Mutating a minibinder against a KOW domain-containing protein

Target, a KOW domain-containing protein: MIHLVYCDNTGKKGERVLDKIVNGKKTMVVRGAAGRKIPHSRVFKNERLYFMEKGSSRIAATALVKQVENYVKLTEEEITSTLESNQSKLALSEKQKKRWHKKCLCLVEFEQVEEITPLAFDHQGNMDDWLILEKIEDVVVGTSIPYNYDKSKFPK

Starting minibinder: MKMSKKAKKLFKEAEKKLDEFEKEMDRLLNDPNFNEDILDAMFEVSDKHYREVMGLIASPEFDREQRKYLRRRLQEADRKQSEGNRKFEELQQ

The predicted pose of the binder on its target:
Amino acid sequence: MIHLVYCDNTGKKGERVLDKIVNGKKTMVVRGAAGRKIPHSRVFKNERLYFMEKGSSRIAATALVKQVENYVKLTEEEITSTLESNQSKLALSEKQKKRWHKKCLCLVEFEQVEEITPLAFDHQGNMDDWLILEKIEDVVVGTSIPYNYDKSKFPK
Amino acid sequence: MKMSKKAKKLFKEAEKKLDEFEKEMDRLLNDPNFNEDILDAMFEVSDKHYREVMGLIASPEFDREQRKYLRRRLQEADRKQSEGNRKFEELQQ
């Protein structure tokens, strides 16, 4: 499986999440919630990541998953400790630390970041900032498969 | 698109499991006593069904469009966890 990761677009140009990934300052992403949330327990070592800055519709970088850490039902102290111990890789702003201060966390460390010629993202109507795909072509303009697939093509 | 007899059987099985998954998740989301234990139950339901359906989707009998349809339904059912997370967070405000 491969993953499309939406990168937060807030902050100064050159200091946004995708900028930090491309320049090597950020080698880990985190997602979390009160309960388990994509990609928790759904992303694995050696899977491919694609990065897109939120709102850009441009898939502009790739990486390889190096390591995944999944946590559930963390205490307040454990949340703080987990984020602090990984901050050198996470490169979170203070706002981002508050956002990801959650009981269930998925930390995805990556390596081999490469910028690519941008691929035009075909919007998928998802509510989460993460997609799990078989191939990136499934969400690229010109090669994507329709979101509302016609079920009449299948046996009743 | 024509499907083999084997593919038709597997596709119907996958859709049945997806129907069950969606139904169980909606029932948990609509529980009037929604709480953290129900949120945990949603994950257990999702983890079980996700593995079962992914096993069926892996069949070489499916073409790319069939796998994408089934995977999308699976992901939409799994994403109901995000609704549960938001609902629980709202209750804590």

All structures and binding outcomes here were computed, and none was measured.

1. Met54Tyr replaced a residue on the binder's second helix that had no lasting target contact. The predicted grip tightened, and this variant became the running best. In a shifted pose, Tyr54 lay against target Met1, Ile132 and Glu134 and hydrogen-bonded to the Ile132 backbone. Tyrosine probably suited this strand edge by offering both a broad ring and a hydroxyl.

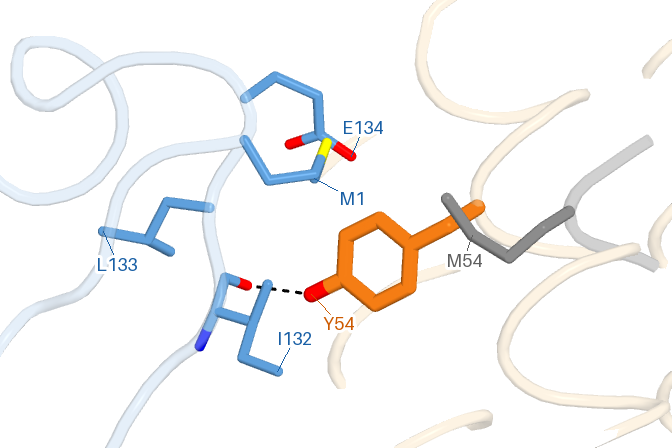
Met54Tyr, with the old side chain gray, the new one orange, and target Met1, Ile132, Leu133 and Glu134 blue. Only one of the repeated predictions is pictured each time, with dashes for its possible hydrogen bonds; the text follows the consensus of the predictions, so the two can differ.

2. Gln75Phe changed a third-helix residue that grazed target Asn126 and Leu131. Checked in silico, it looked like a wash and was not kept. The ring reached target Met127, Leu131 and Leu133, but these hydrophobic contacts brought no clear benefit in this background.

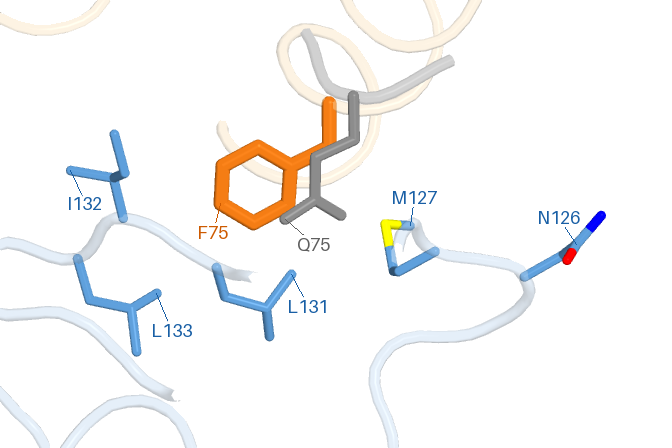
Gln75Phe with target Asn126, Met127, Leu131, Ile132 and Leu133.

3. Asp78Gln/Gln92Glu altered the third helix, where Asp78 formed a salt bridge with target Arg42 near the like-charged Asp128, and Gln92 brushed target Lys103. Affinity was estimated to be lower than that of the running best. Glu92 paired with Lys103, while Gln78 hardly reached Arg42. The lost bridge may have mattered more than the new one, though neither mutation was tested alone.

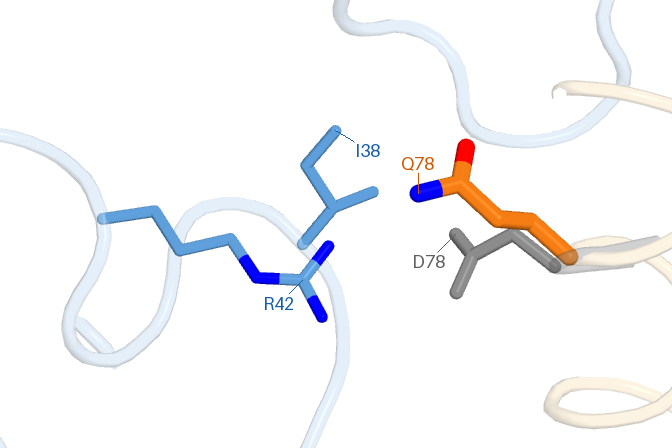
Asp78Gln with target Ile38 and Arg42.

4. Gln66Trp/Arg67Glu changed neighbors on the third helix. Gln66 had no stable contact, and Arg67 bridged to target Asp138 near Lys135. The modelled grip loosened sharply. The pose moved, with Trp66 against target Phe154 and Pro155, and Glu67 close to target Glu134. Repulsion between those acids could have contributed, as could the loss of binder Tyr54's hold on target Ile132.

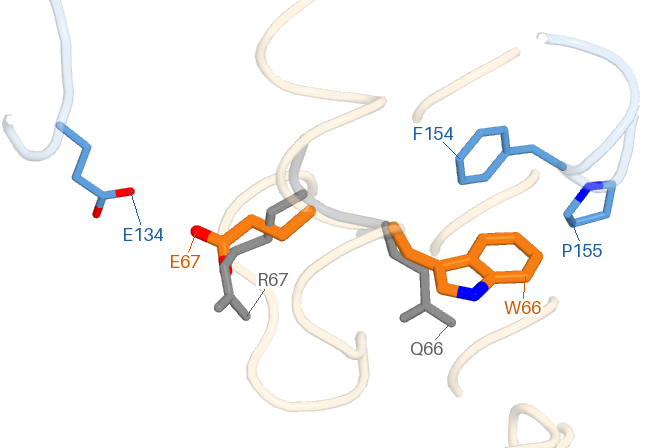
Gln66Trp/Arg67Glu with target Glu134, Phe154 and Pro155, the old binder overlaid on the new pose.

5. Lys16Arg/Leu56Ile swapped residues on the first and second helices, neither in regular contact with the target. The computed result was a draw with the running best, which stayed. Both replacements were conservative and remained off the interface, which likely explained it.

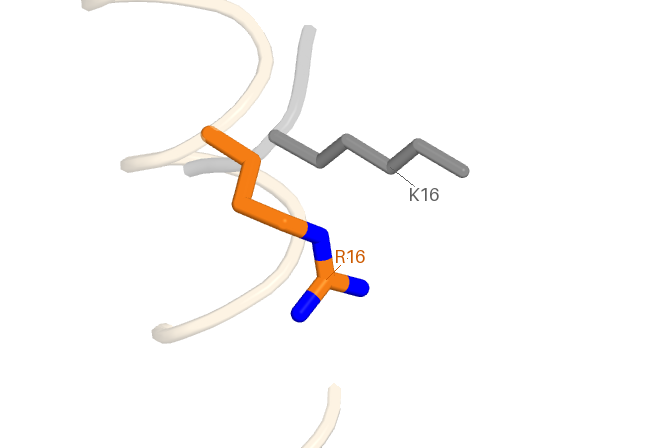
Lys16Arg, with no target residue near enough to draw.

6. Glu15Val/Asp40Leu removed two binder acids: Glu15, without a steady partner, and second-helix Asp40, bridged to target Arg36 and Lys73. Estimated affinity fell below that of the running best. Val15 made no lasting contact, Leu40 rested against Lys73, and binder Glu44 also lost its bridge to Arg36. Poorer charge pairing with this basic patch was a plausible cause, although Val15 could not be excluded.

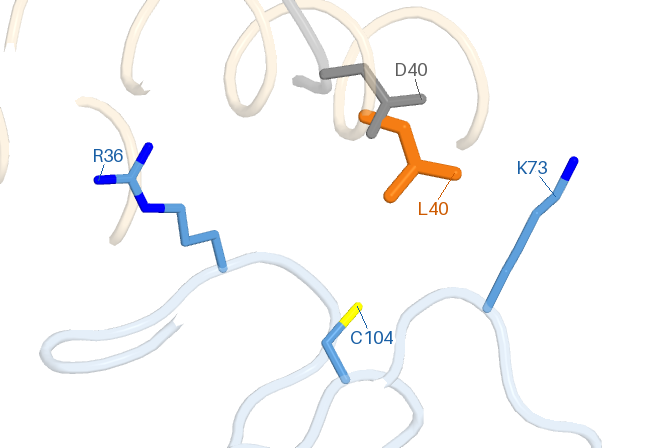
Asp40Leu with target Arg36, Lys73 and Cys104.

7. Glu76Lys reversed a third-helix charge that had no persistent target contact. The predicted grip neither tightened nor loosened, and the mutation was dropped. Lys76 found no partner either, suggesting that charge mattered little here.

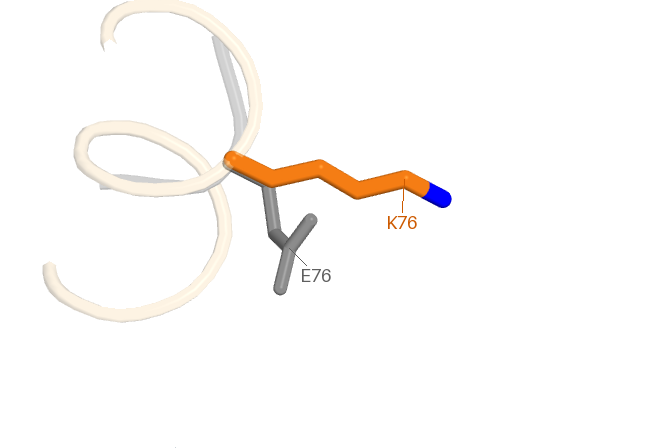
Glu76Lys, with no target residue within drawing range.

8. Asp40Met/Ile57Asn replaced the binder acid bridging target Arg36 and Lys73, along with a second-helix residue lying against target Glu134. In silico, this looked like a major downgrade. The complex could not be modelled reliably, so there were no new contacts to explain the result or divide the blame.

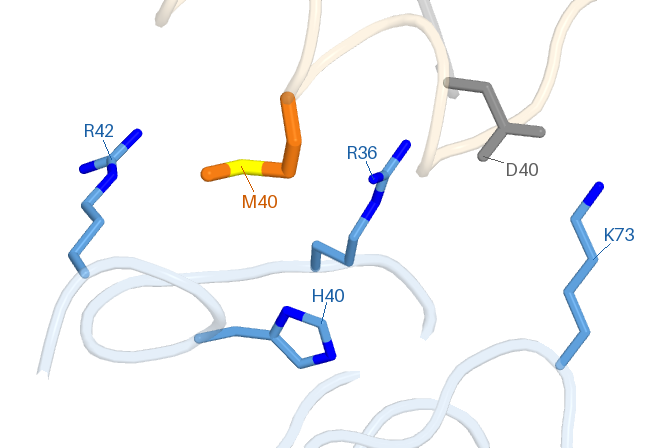
Asp40Met overlaid on the earlier design's pose, with target Arg36, His40, Arg42 and Lys73.

9. Asn85Gln lengthened a third-helix side chain that nestled against target Ala33 and Gly35 and hydrogen-bonded to the backbone of Gly35 and Arg36. Affinity was estimated to be far below that of the running best. Gln85 touched target Ala34 and Gly35 without those bonds, the pose shifted, and binder Glu89 lost target Ala34 and Lys102. An extra methylene apparently put the amide out of register with the loop.

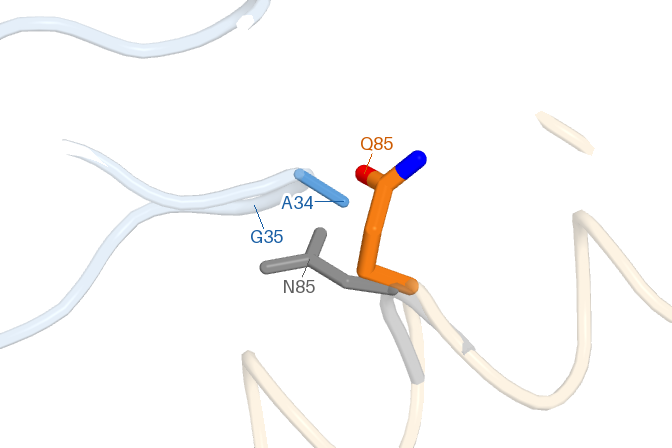
Asn85Gln with target Ala34 and Gly35, the old binder overlaid on the new pose.

10. Met3Tyr changed a binder loop residue that skimmed target Ser152. The modelled grip stayed about the same, so Met3 remained. Tyr3 made no steady contact, and the position seemed peripheral.

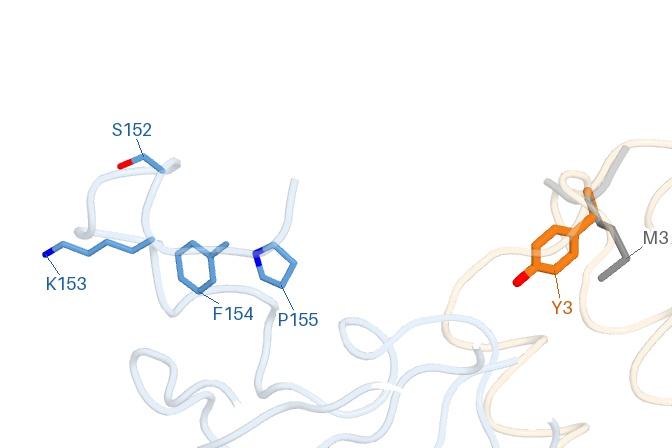
Met3Tyr with target Ser152, Lys153, Phe154 and Pro155.

11. Arg51Thr replaced a second-helix residue with no consistent target partner. The computed verdict was a downgrade. Thr51 had no partner either, so contacts did not explain it. Threonine's β-branched side chain, generally unfavorable in helices, was one possible cause.

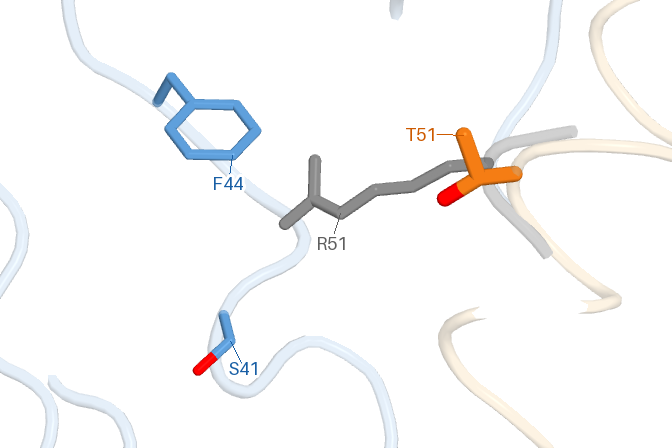
Arg51Thr with target Ser41 and Phe44.

12. Ile57Leu reshaped the binder side chain resting on target Glu134. Estimated affinity was close to that of the running best, and Ile57 stayed. Leu57 only brushed Glu134, suggesting that the exact fit was not critical.

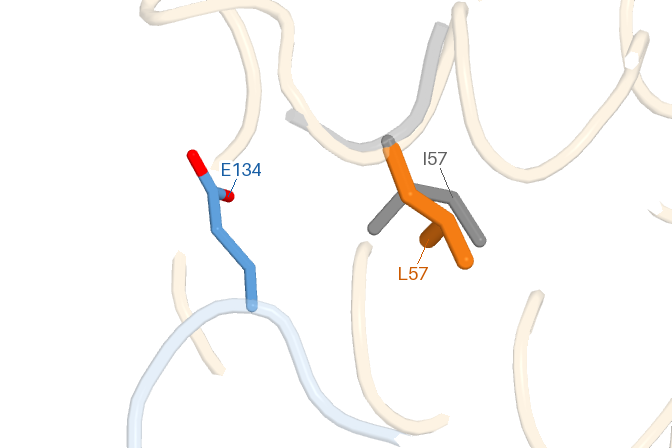
Ile57Leu with target Glu134.

13. Asp47Val/Gln75Phe changed two lightly engaged binder residues: second-helix Asp47 grazed target Ser41 and Arg42, and Gln75 grazed target Asn126 and Leu131. The predicted grip tightened greatly, and both mutations joined Tyr54 in the running best. In a shifted pose, Val47 leaned on Arg42, while Phe75 settled against target Gln124, Met127 and Leu133. Binder Phe43 also gained contact with Arg42, although binder Asp40 lost its bridge to target Lys73. Since Phe75 alone had been neutral, Val47 evidently mattered, perhaps by allowing a pose that seated the ring better.

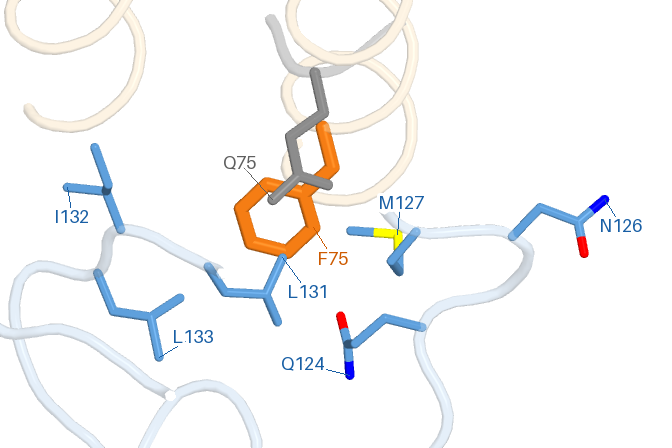
Gln75Phe with target Gln124, Asn126, Met127, Leu131, Ile132 and Leu133.

14. Tyr50Glu/Phe75Gln removed two binder rings. Tyr50 touched target Ile132 and hydrogen-bonded to its backbone, and Phe75 covered target Gln124, Met127 and Leu133. Checked in silico, it looked like a severe downgrade. The pose moved, Glu50 bridged to target Arg42, and Gln75 merely skimmed target Gln124 and Leu131. The new charge pair probably could not replace the lost aromatic packing.

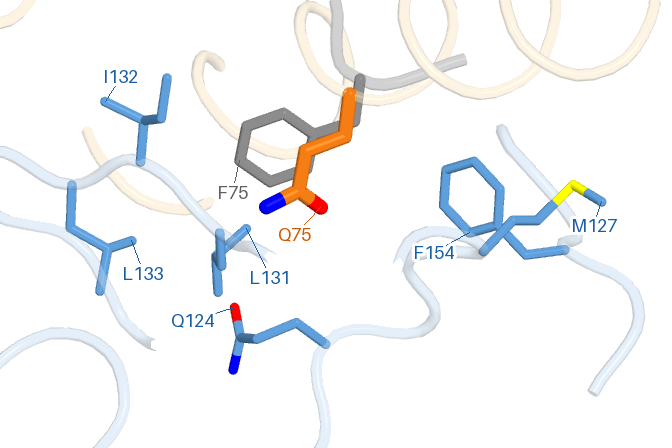
Phe75Gln with target Gln124, Met127, Leu131, Ile132, Leu133 and Phe154.

15. Tyr54Met/Phe75Gln restored two starting residues. Binder Tyr54 had been touching target Met1, Leu133 and Glu134 and hydrogen-bonding to Asp138 and the Glu134 backbone, while Phe75 occupied the patch around target Met127. Estimated affinity dropped far below that of the running best. Met54 kept Met1 and Glu134 without the hydrogen bonds, and Gln75 made only glancing contacts. Val47, the sole remaining mutation, apparently could not sustain the gain alone.

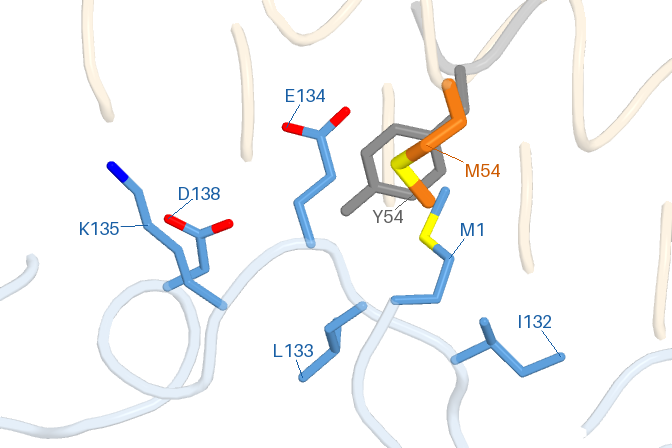
Tyr54Met with target Met1, Ile132, Leu133, Glu134, Lys135 and Asp138.

16. Leu29Ala/Phe75Arg trimmed a first-helix residue with no stable target contact and replaced the ring on target Gln124, Met127 and Leu133. The modelled grip loosened greatly. Ala29 stayed off the interface, and in a shifted pose Arg75 held only Gln124, through packing and a backbone hydrogen bond. A charge likely suited the hydrophobic patch poorly, though Ala29 might also have weakened the binder's fold.

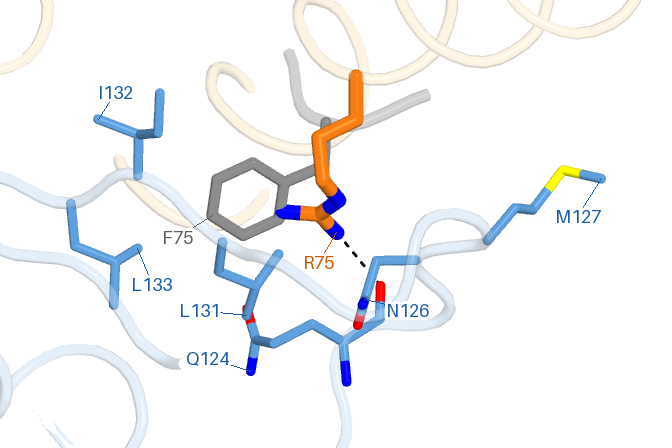
Phe75Arg with target Gln124, Asn126, Met127, Leu131, Ile132 and Leu133.

17. Ser82Lys replaced a small third-helix residue hydrogen-bonded to target Asp128. In silico, it came out as a large downgrade. Lys82 only grazed target Asp129, and binder Arg72 and Arg79 lost contacts with target His123 and Asn126, respectively. Despite the nearby acids, lysine was probably too long for this spot.

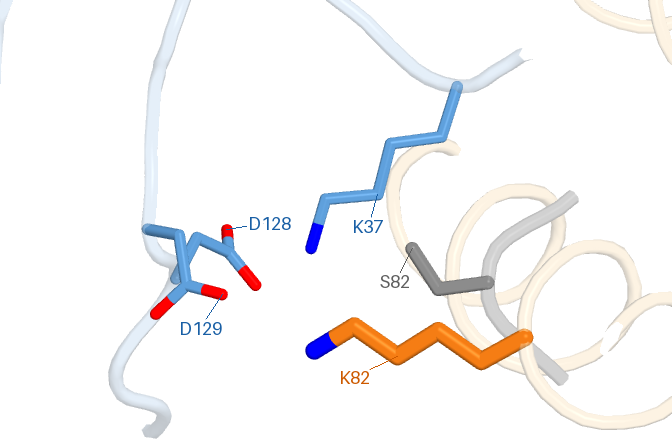
Ser82Lys with target Lys37, Asp128 and Asp129.

18. Phe75Asn/Gln81Leu changed the ring on the target's Met127 patch and a third-helix amide hydrogen-bonded to the backbone of target Arg36. Affinity was estimated to be much lower than that of the running best. The pose shifted, leaving Asn75 faintly touching target Leu131 and Leu81 brushing target Arg36 and Lys37. Lost ring packing, the lost hydrogen bond or both could have been responsible.

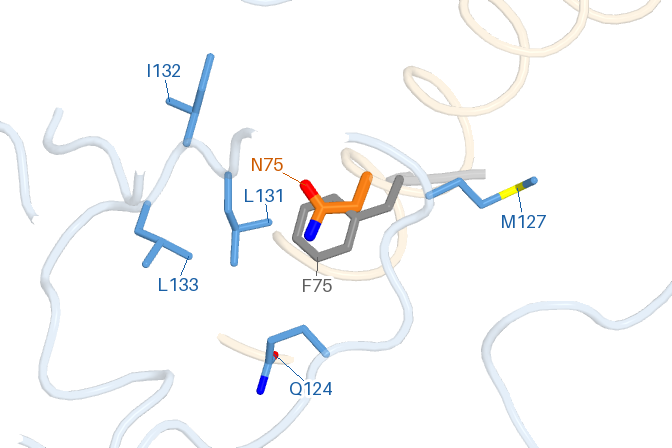
Phe75Asn with target Gln124, Met127, Leu131, Ile132 and Leu133.

The best design overall was variant 13, carrying Asp47Val/Met54Tyr/Gln75Phe and predicted to bind far better than the start: MKMSKKAKKLFKEAEKKLDEFEKEMDRLLNDPNFNEDILDAMFEVSVKHYREVYGLIASPEFDREQRKYLRRRLFEADRKQSEGNRKFEELQQ

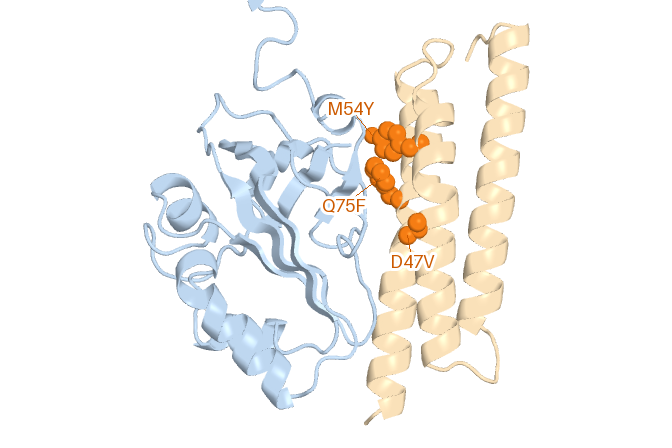
The final complex, with the target pale blue, the binder pale orange and the mutated side chains as orange spheres.

The predictions favored a binder with aromatic rings along the target's Ile132–Leu133 strand and nearby Met127: tyrosine at 54 for packing and hydrogen bonding, and phenylalanine at 75, together with valine at 47 against target Arg42. They also favored short polar side chains facing the target's loops, with Ser82 at target Asp128 and Asn85 at the Gly35–Arg36 backbone. Paired mutations gave less direct support for keeping binder Tyr50 and Gln81, and acids at 40 and 78 opposite target Arg36 and Arg42.

The clearest things to avoid in these models were the longer side chains tried at binder positions 82 and 85, and threonine at 51. Variants that removed the interface rings or placed an acid at 67 near target Glu134 also fared poorly, while conservative swaps away from the interface offered no predicted gain.